Side-chain swaps in a nanobody against a DUF2442 protein

The target was a DUF2442 domain-containing protein from Bacillota.

Target sequence: MNRRYLTSVTPLPDHVLQVDFVSGSQLLLDMKPYLDKIRFRPLADTRIWNSAVTNGIFVRFGDVELSHDEILSMAEQEH

Starting nanobody, numbered sequentially along its chain: QVQLVESVGGLVQPGDSLRLSCAASGPTDDIRLTAWFRQVPGKEREFVSHILKTGVTKYADSVEGRFTISRDSAKRTVYLQMNTLAPEDTAAYYCAAAKGLALFVNDEDSYDSWGQGTLVTVSS

All complexes were modelled, and the binding outcomes drawn from them were predictions rather than measurements.

1. The first design swapped binder Leu52 to Tyr in CDR2 and Leu101 to Val in CDR3. It was predicted to engage the target far less strongly than the starting nanobody, which remained the reference. Tyr52 kept the leucine's contact with target Leu28 and added Val16. The shorter Val101 lost its hold on these nonpolar strand residues and lay against target Asp30, keeping the backbone hydrogen bond there. The backbone bond from binder Ala102 to target Leu28 also disappeared, suggesting that CDR3 sat less well along the strand.

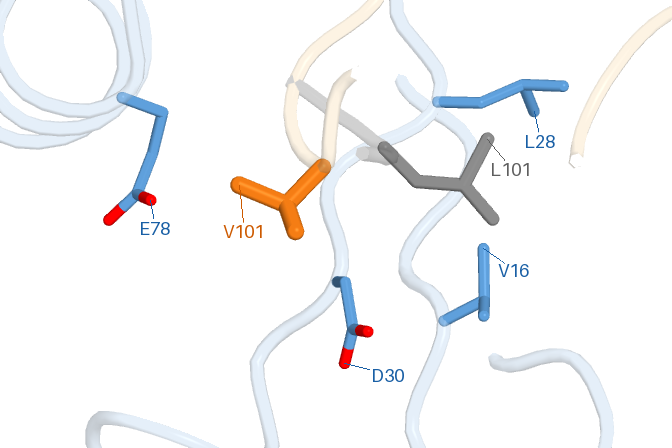
Leu101 to Val near target Val16, Leu28 and Asp30, with the old side chain gray, the new one orange and target residues blue. Each close-up shows one of several predicted models, with close polar atoms joined by dashes; the text counts only contacts that most of the models share.

2. Binder Lys58 to Arg in CDR2 came with Leu103 to Gln in CDR3. The predicted outcome was a large loss of binding. Arg58 stayed against target Gln26, reached Gln18 and formed a salt bridge with Asp20. Gln103 retained the backbone bond to target Leu28 and added a hydrogen bond to His79. Losses elsewhere may have outweighed these polar gains: binder Leu101 gave up its backbone bond to target Asp30, and binder Arg32 its salt bridge to Asp14.

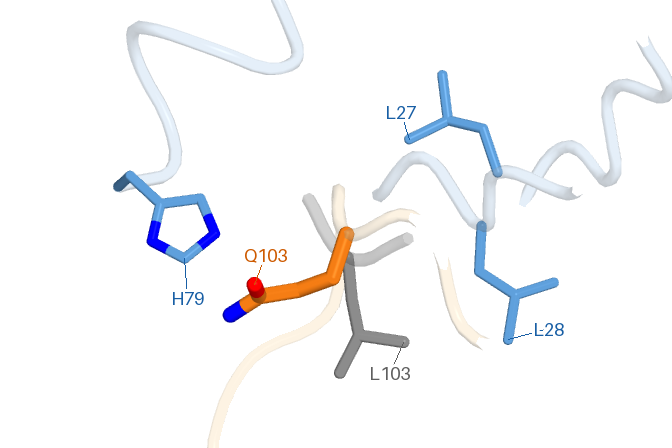
Leu103 to Gln beside target Leu27, Leu28 and His79.

3. Swapping binder Leu52 to Met and Thr54 to Asn, both in CDR2, was expected to weaken the complex. Met52 left target Leu28 for Leu12 and Val16, while Asn54 replaced the threonine's packing against target Pro13 with a hydrogen bond to its backbone. Such a bond competes with water and may have been poor compensation, although either swap could have caused the loss.

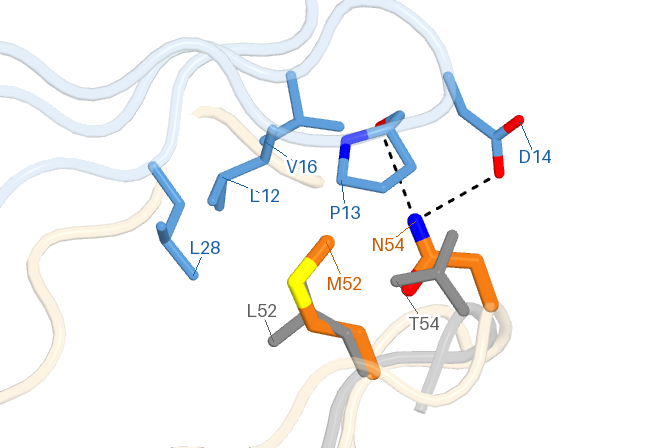
Leu52 to Met and Thr54 to Asn among target Leu12, Pro13, Val16 and Leu28.

4. With binder Lys53 to Tyr in CDR2 and Ala102 to Thr in CDR3, the modelled complex seemed more tightly bound, and this design became the reference. Lys53 had lacked a stable partner, whereas Tyr53 rested against target Asp14 and hydrogen-bonded to it. Thr102 kept the contact with target Ala75 and bonded to the backbone of Asp30 in place of Leu28. Both new side chains combine a hydroxyl with packing surface, which plausibly offset the loss of binder Arg32's salt bridges. Arg32 also ceased to crowd the like-charged target Lys32.

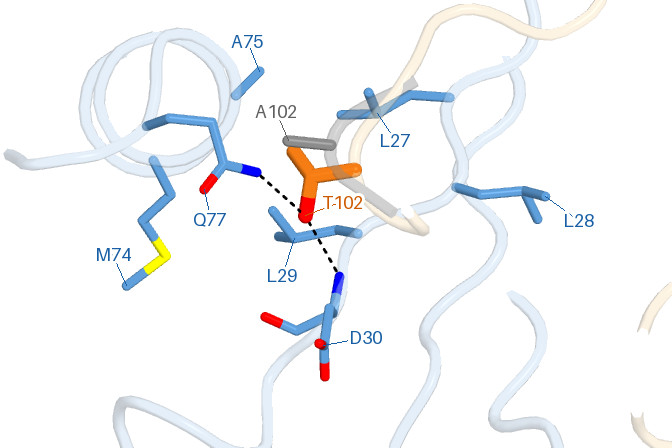
Ala102 to Thr near target Leu28, Asp30 and Ala75.

5. The design carrying binder Leu52 to Ile and, in CDR3, Val105 to Leu was predicted to bind far less strongly than the reference. The contacts of these residues did not explain why: both still met target Leu28, and Leu105 kept the packing and backbone bond with Gln26. Binder Tyr53, however, moved from target Asp14 to the backbone of Pro13, so small changes in shape may have disturbed neighbouring residues.

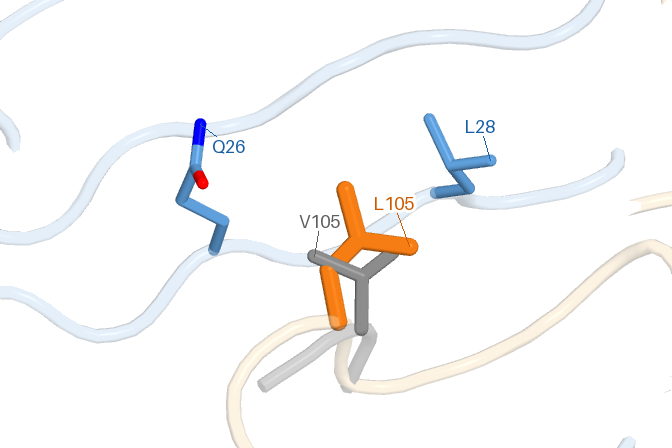
Val105 to Leu beside target Gln26 and Leu28.

6. For binder Thr54 to Asp with Leu103 to Asp, the computed outcome was a large loss of binding. The nanobody could not be placed reliably on the target, leaving its new contacts unknown. In the reference, Thr54 lay against target Pro13 and Leu103 paired with the backbone of target Leu28. Carboxylates are costly to strip of water and probably suited these largely nonpolar surroundings poorly.

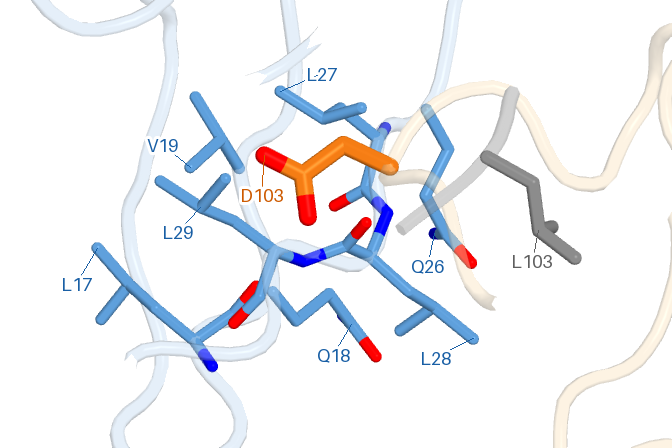
Leu103 to Asp, superimposed on the reference pose, near target Gln26, Leu27 and Leu28.

7. Binder Leu101 to Ile and Phe104 to Leu, both in CDR3, were expected to weaken the complex greatly. Ile101 kept the contact with target Asp30 and added Val16. Phe104 had spanned target Phe21, Ser25 and Leu27, but Leu104 reached only Leu27. Removal of the broad aromatic face was therefore the likelier cause, though the swap was not tested alone.

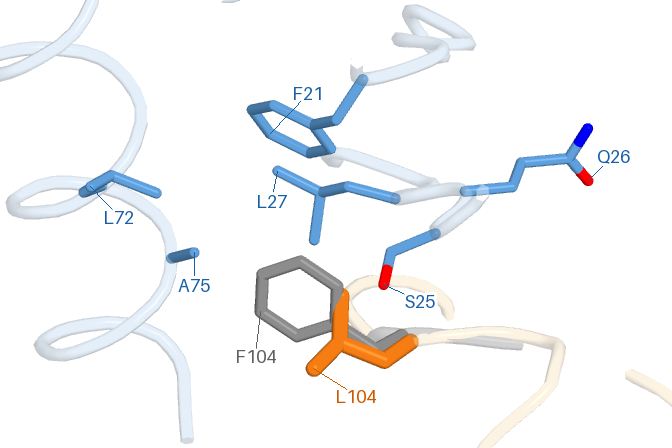
Phe104 to Leu among target Phe21, Ser25, Leu27 and Leu72.

8. With binder Thr102 to Val and Phe104 to Leu, the predicted complex seemed far more loosely bound. No trustworthy arrangement of the chains emerged, so only the old contacts offered an explanation. Valine resembles threonine in shape but has no hydroxyl to offer the backbone of target Asp30. This design also shared Leu104 with the previous one, strengthening the suspicion that target Phe21 and Leu27 needed a larger partner.

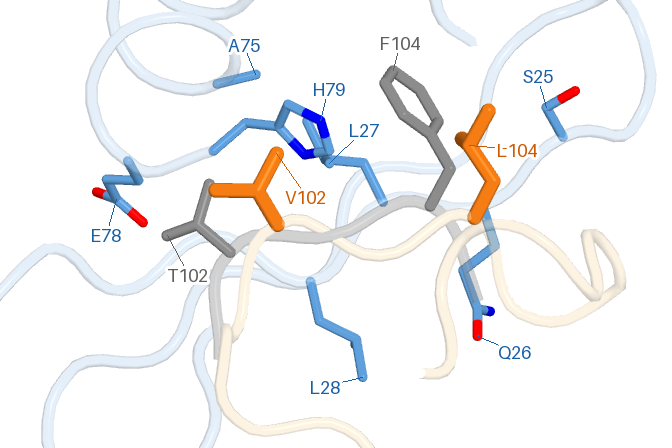
Thr102 to Val and Phe104 to Leu with target Ser25, Leu27, Leu28 and Ala75.

9. A design with binder His50 to Leu and Thr54 to Leu, both in CDR2, was predicted to engage the target about as strongly as the reference, and was not carried forward. Position 50 remained marginal, grazing target Leu28 instead of Gln26. Leu54 leaned on target Asp14 where threonine had met Pro13. Binder Leu33 and Leu52 slipped off target Leu28 while binder Leu101 gained Val16, in a rearrangement that apparently balanced out.

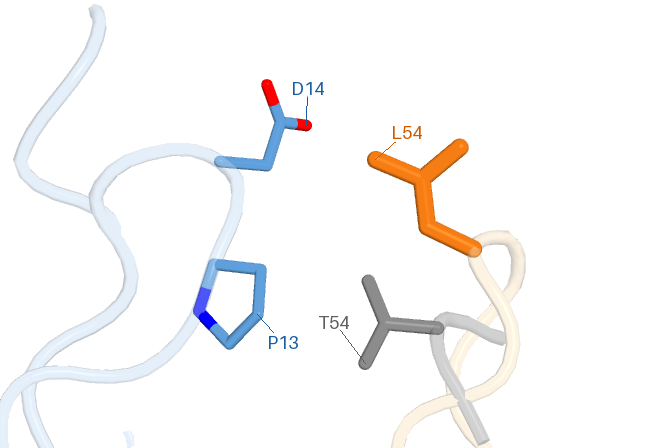
Thr54 to Leu beside target Pro13 and Asp14.

10. The predicted result of binder Leu52 to Thr and Tyr53 to Ala was a steep loss of binding. Thr52 only brushed target Leu28, against which the leucine had packed, and Ala53 could replace neither the tyrosine's packing nor its hydrogen bond at target Asp14. Shortening these neighbours together probably loosened CDR2 by more than a new hydrogen bond from binder Thr102 to target Glu78 could repay.

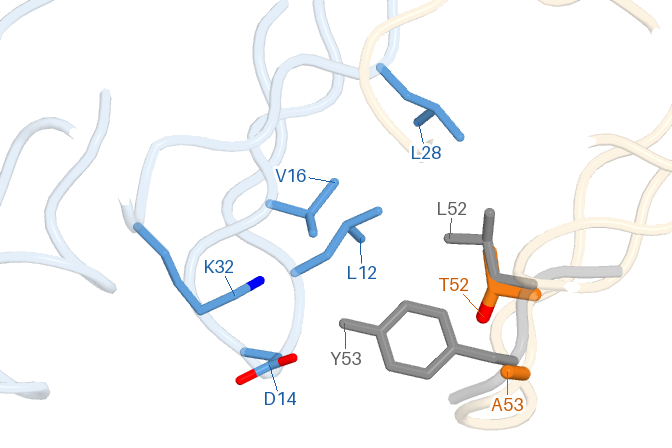
Leu52 to Thr and Tyr53 to Ala near target Asp14, Val16 and Leu28.

11. Binder Gly100 to Ser and Phe104 to Trp, both in CDR3, were expected to strengthen the complex, and this design became the reference. Trp104 retained target Phe21, Ser25 and Leu27 and extended to Gln26 and the helical residues Leu72 and Ala75. Ser100 merely skimmed target Glu78, where glycine had made no lasting contact. The larger indole ring, bridging strand and helix, offered the more evident explanation, but its effect could not be separated from that of the serine.

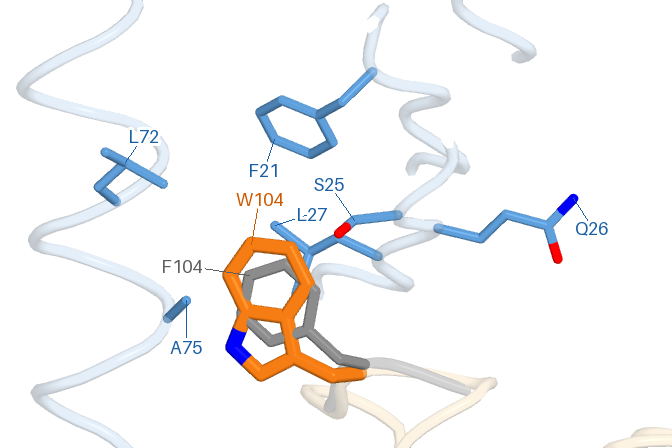
Phe104 to Trp among target Phe21, Leu27, Leu72 and Ala75.

12. With binder Leu33 to Met in CDR1 and Leu103 to Ile, the modelled complex seemed about as tightly bound, and the reference stood. Met33 settled against target Leu28, which Leu33 had only grazed. Ile103 preserved both the backbone bond and the packing with that residue, suggesting that another aliphatic side chain could serve here. New backbone bonds from binder Leu101 to target Leu29 and Asp30 brought no evident benefit.

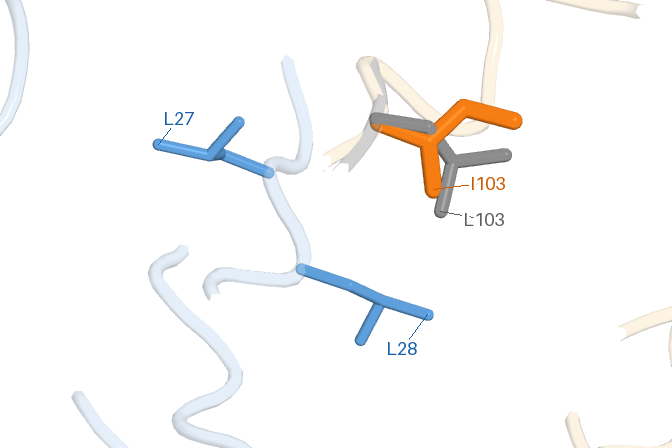
Leu103 to Ile beside target Leu27 and Leu28.

13. The design with binder Lys58 to Arg and Leu101 to Asn was computed to bind about as strongly as the reference, and neither swap was kept. Arg58 again added target Gln18 and a salt bridge with Asp20 to its contact with Gln26. Asn101 stayed against target Val16 and hydrogen-bonded to Asp30, so this partly polar site appeared to accept an amide. The tolerance of Arg58 here pointed toward Gln103 as the liability in design 2, although the backgrounds differed.

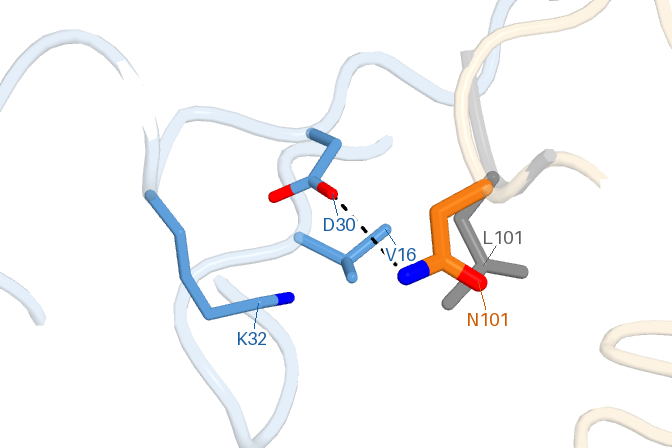
Leu101 to Asn near target Val16, Asp30 and Lys32.

14. Binder Leu52 to Phe with Leu103 to Asn brought a large predicted loss of binding. Like tyrosine before it, Phe52 touched target Val16 as well as Leu28, and binder residue 101 again lost Val16, hinting that a ring at 52 competed for that space. Binder Val56 also parted from target Pro13. Asn103 maintained the backbone bond to target Leu28 but gave up the leucine's packing there, so both swaps may have contributed.

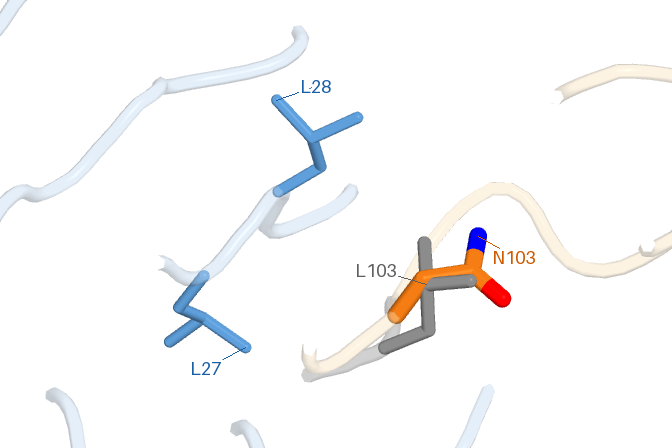
Leu103 to Asn beside target Leu27 and Leu28.

15. Binder Leu33 to Met and Lys58 to Asn were expected to leave the strength of the complex essentially unchanged, and the reference was retained. This time Met33 scarcely reached target Leu28, much like the leucine. Asn58 exchanged the lysine's packing against target Gln26 for a hydrogen bond, implying that a positive charge was dispensable here.

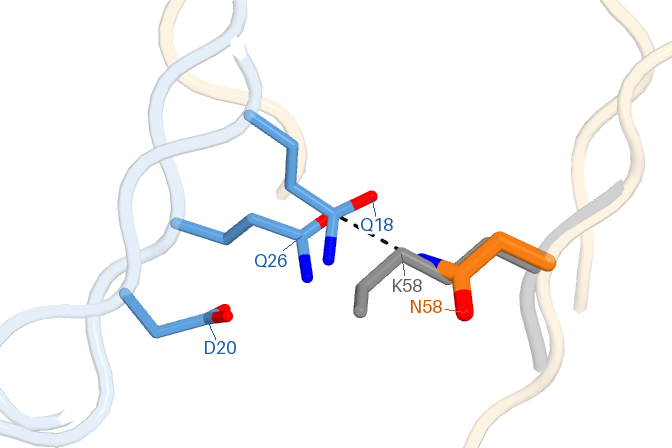
Lys58 to Asn near target Gln18, Asp20 and Gln26.

16. With binder Thr54 to Pro and Lys58 to Phe, the modelled complex seemed more loosely bound than the reference. Phe58 lay against target Gln26 as lysine had, but Pro54 lost target Pro13 and found no other partner. Binder Tyr53 picked up Pro13, while binder Leu52 came away from target Leu28. Proline restricts the backbone and may have reshaped CDR2, although a cost from Phe58 could not be excluded.

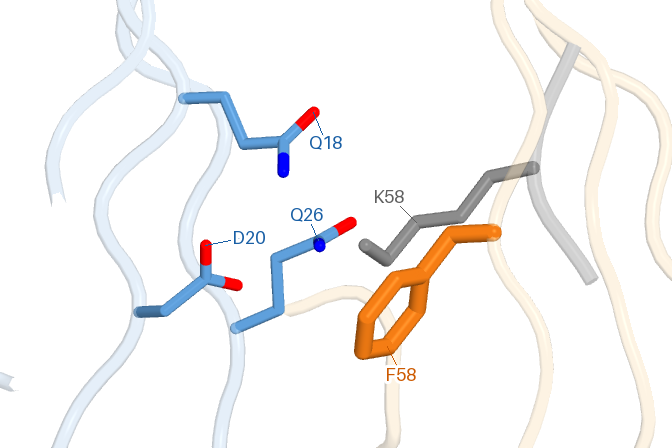
Lys58 to Phe near target Gln18, Asp20 and Gln26.

Design 11 was the best overall, carrying Lys53 to Tyr, Gly100 to Ser, Ala102 to Thr and Phe104 to Trp. It was predicted to bind more strongly than the starting nanobody, and its interface was modelled with confidence.

Final sequence: QVQLVESVGGLVQPGDSLRLSCAASGPTDDIRLTAWFRQVPGKEREFVSHILYTGVTKYADSVEGRFTISRDSAKRTVYLQMNTLAPEDTAAYYCAAAKSLTLWVNDEDSYDSWGQGTLVTVSS

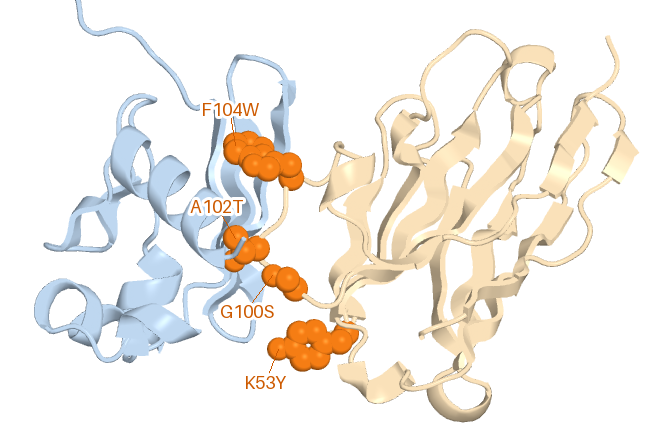
The whole final complex, with the target pale blue, the binder pale orange and the side chains that differ from the start as orange spheres.

The predictions favored a binder whose CDR3 paired with the target's strand, through backbone bonds from positions 103 and 105 to target Leu28 and Gln26. Around this pairing they favored a large aromatic at 104, with tryptophan reaching from target Phe21 to Leu72 and Ala75, flanked by leucine or isoleucine at 103 and valine at 105. Hydroxyl-bearing residues were favored as a pair, Thr102 at the backbone of target Asp30 and Tyr53 at target Asp14. The rest of the preferred CDR2 placed Leu52 on target Leu28, and Thr54 and Val56 on Pro13. There was some latitude at binder position 58 for arginine or asparagine, at 101 for asparagine and at 54 for leucine.

The predictions disfavored replacing binder Leu52, shrinking the side chain at 104, and putting a polar or charged residue at 103. Because swaps always came in pairs, these preferences were inferred from recurring patterns. Extra hydrogen bonds or salt bridges did not reliably improve predicted binding, least of all when nonpolar packing was lost along with them.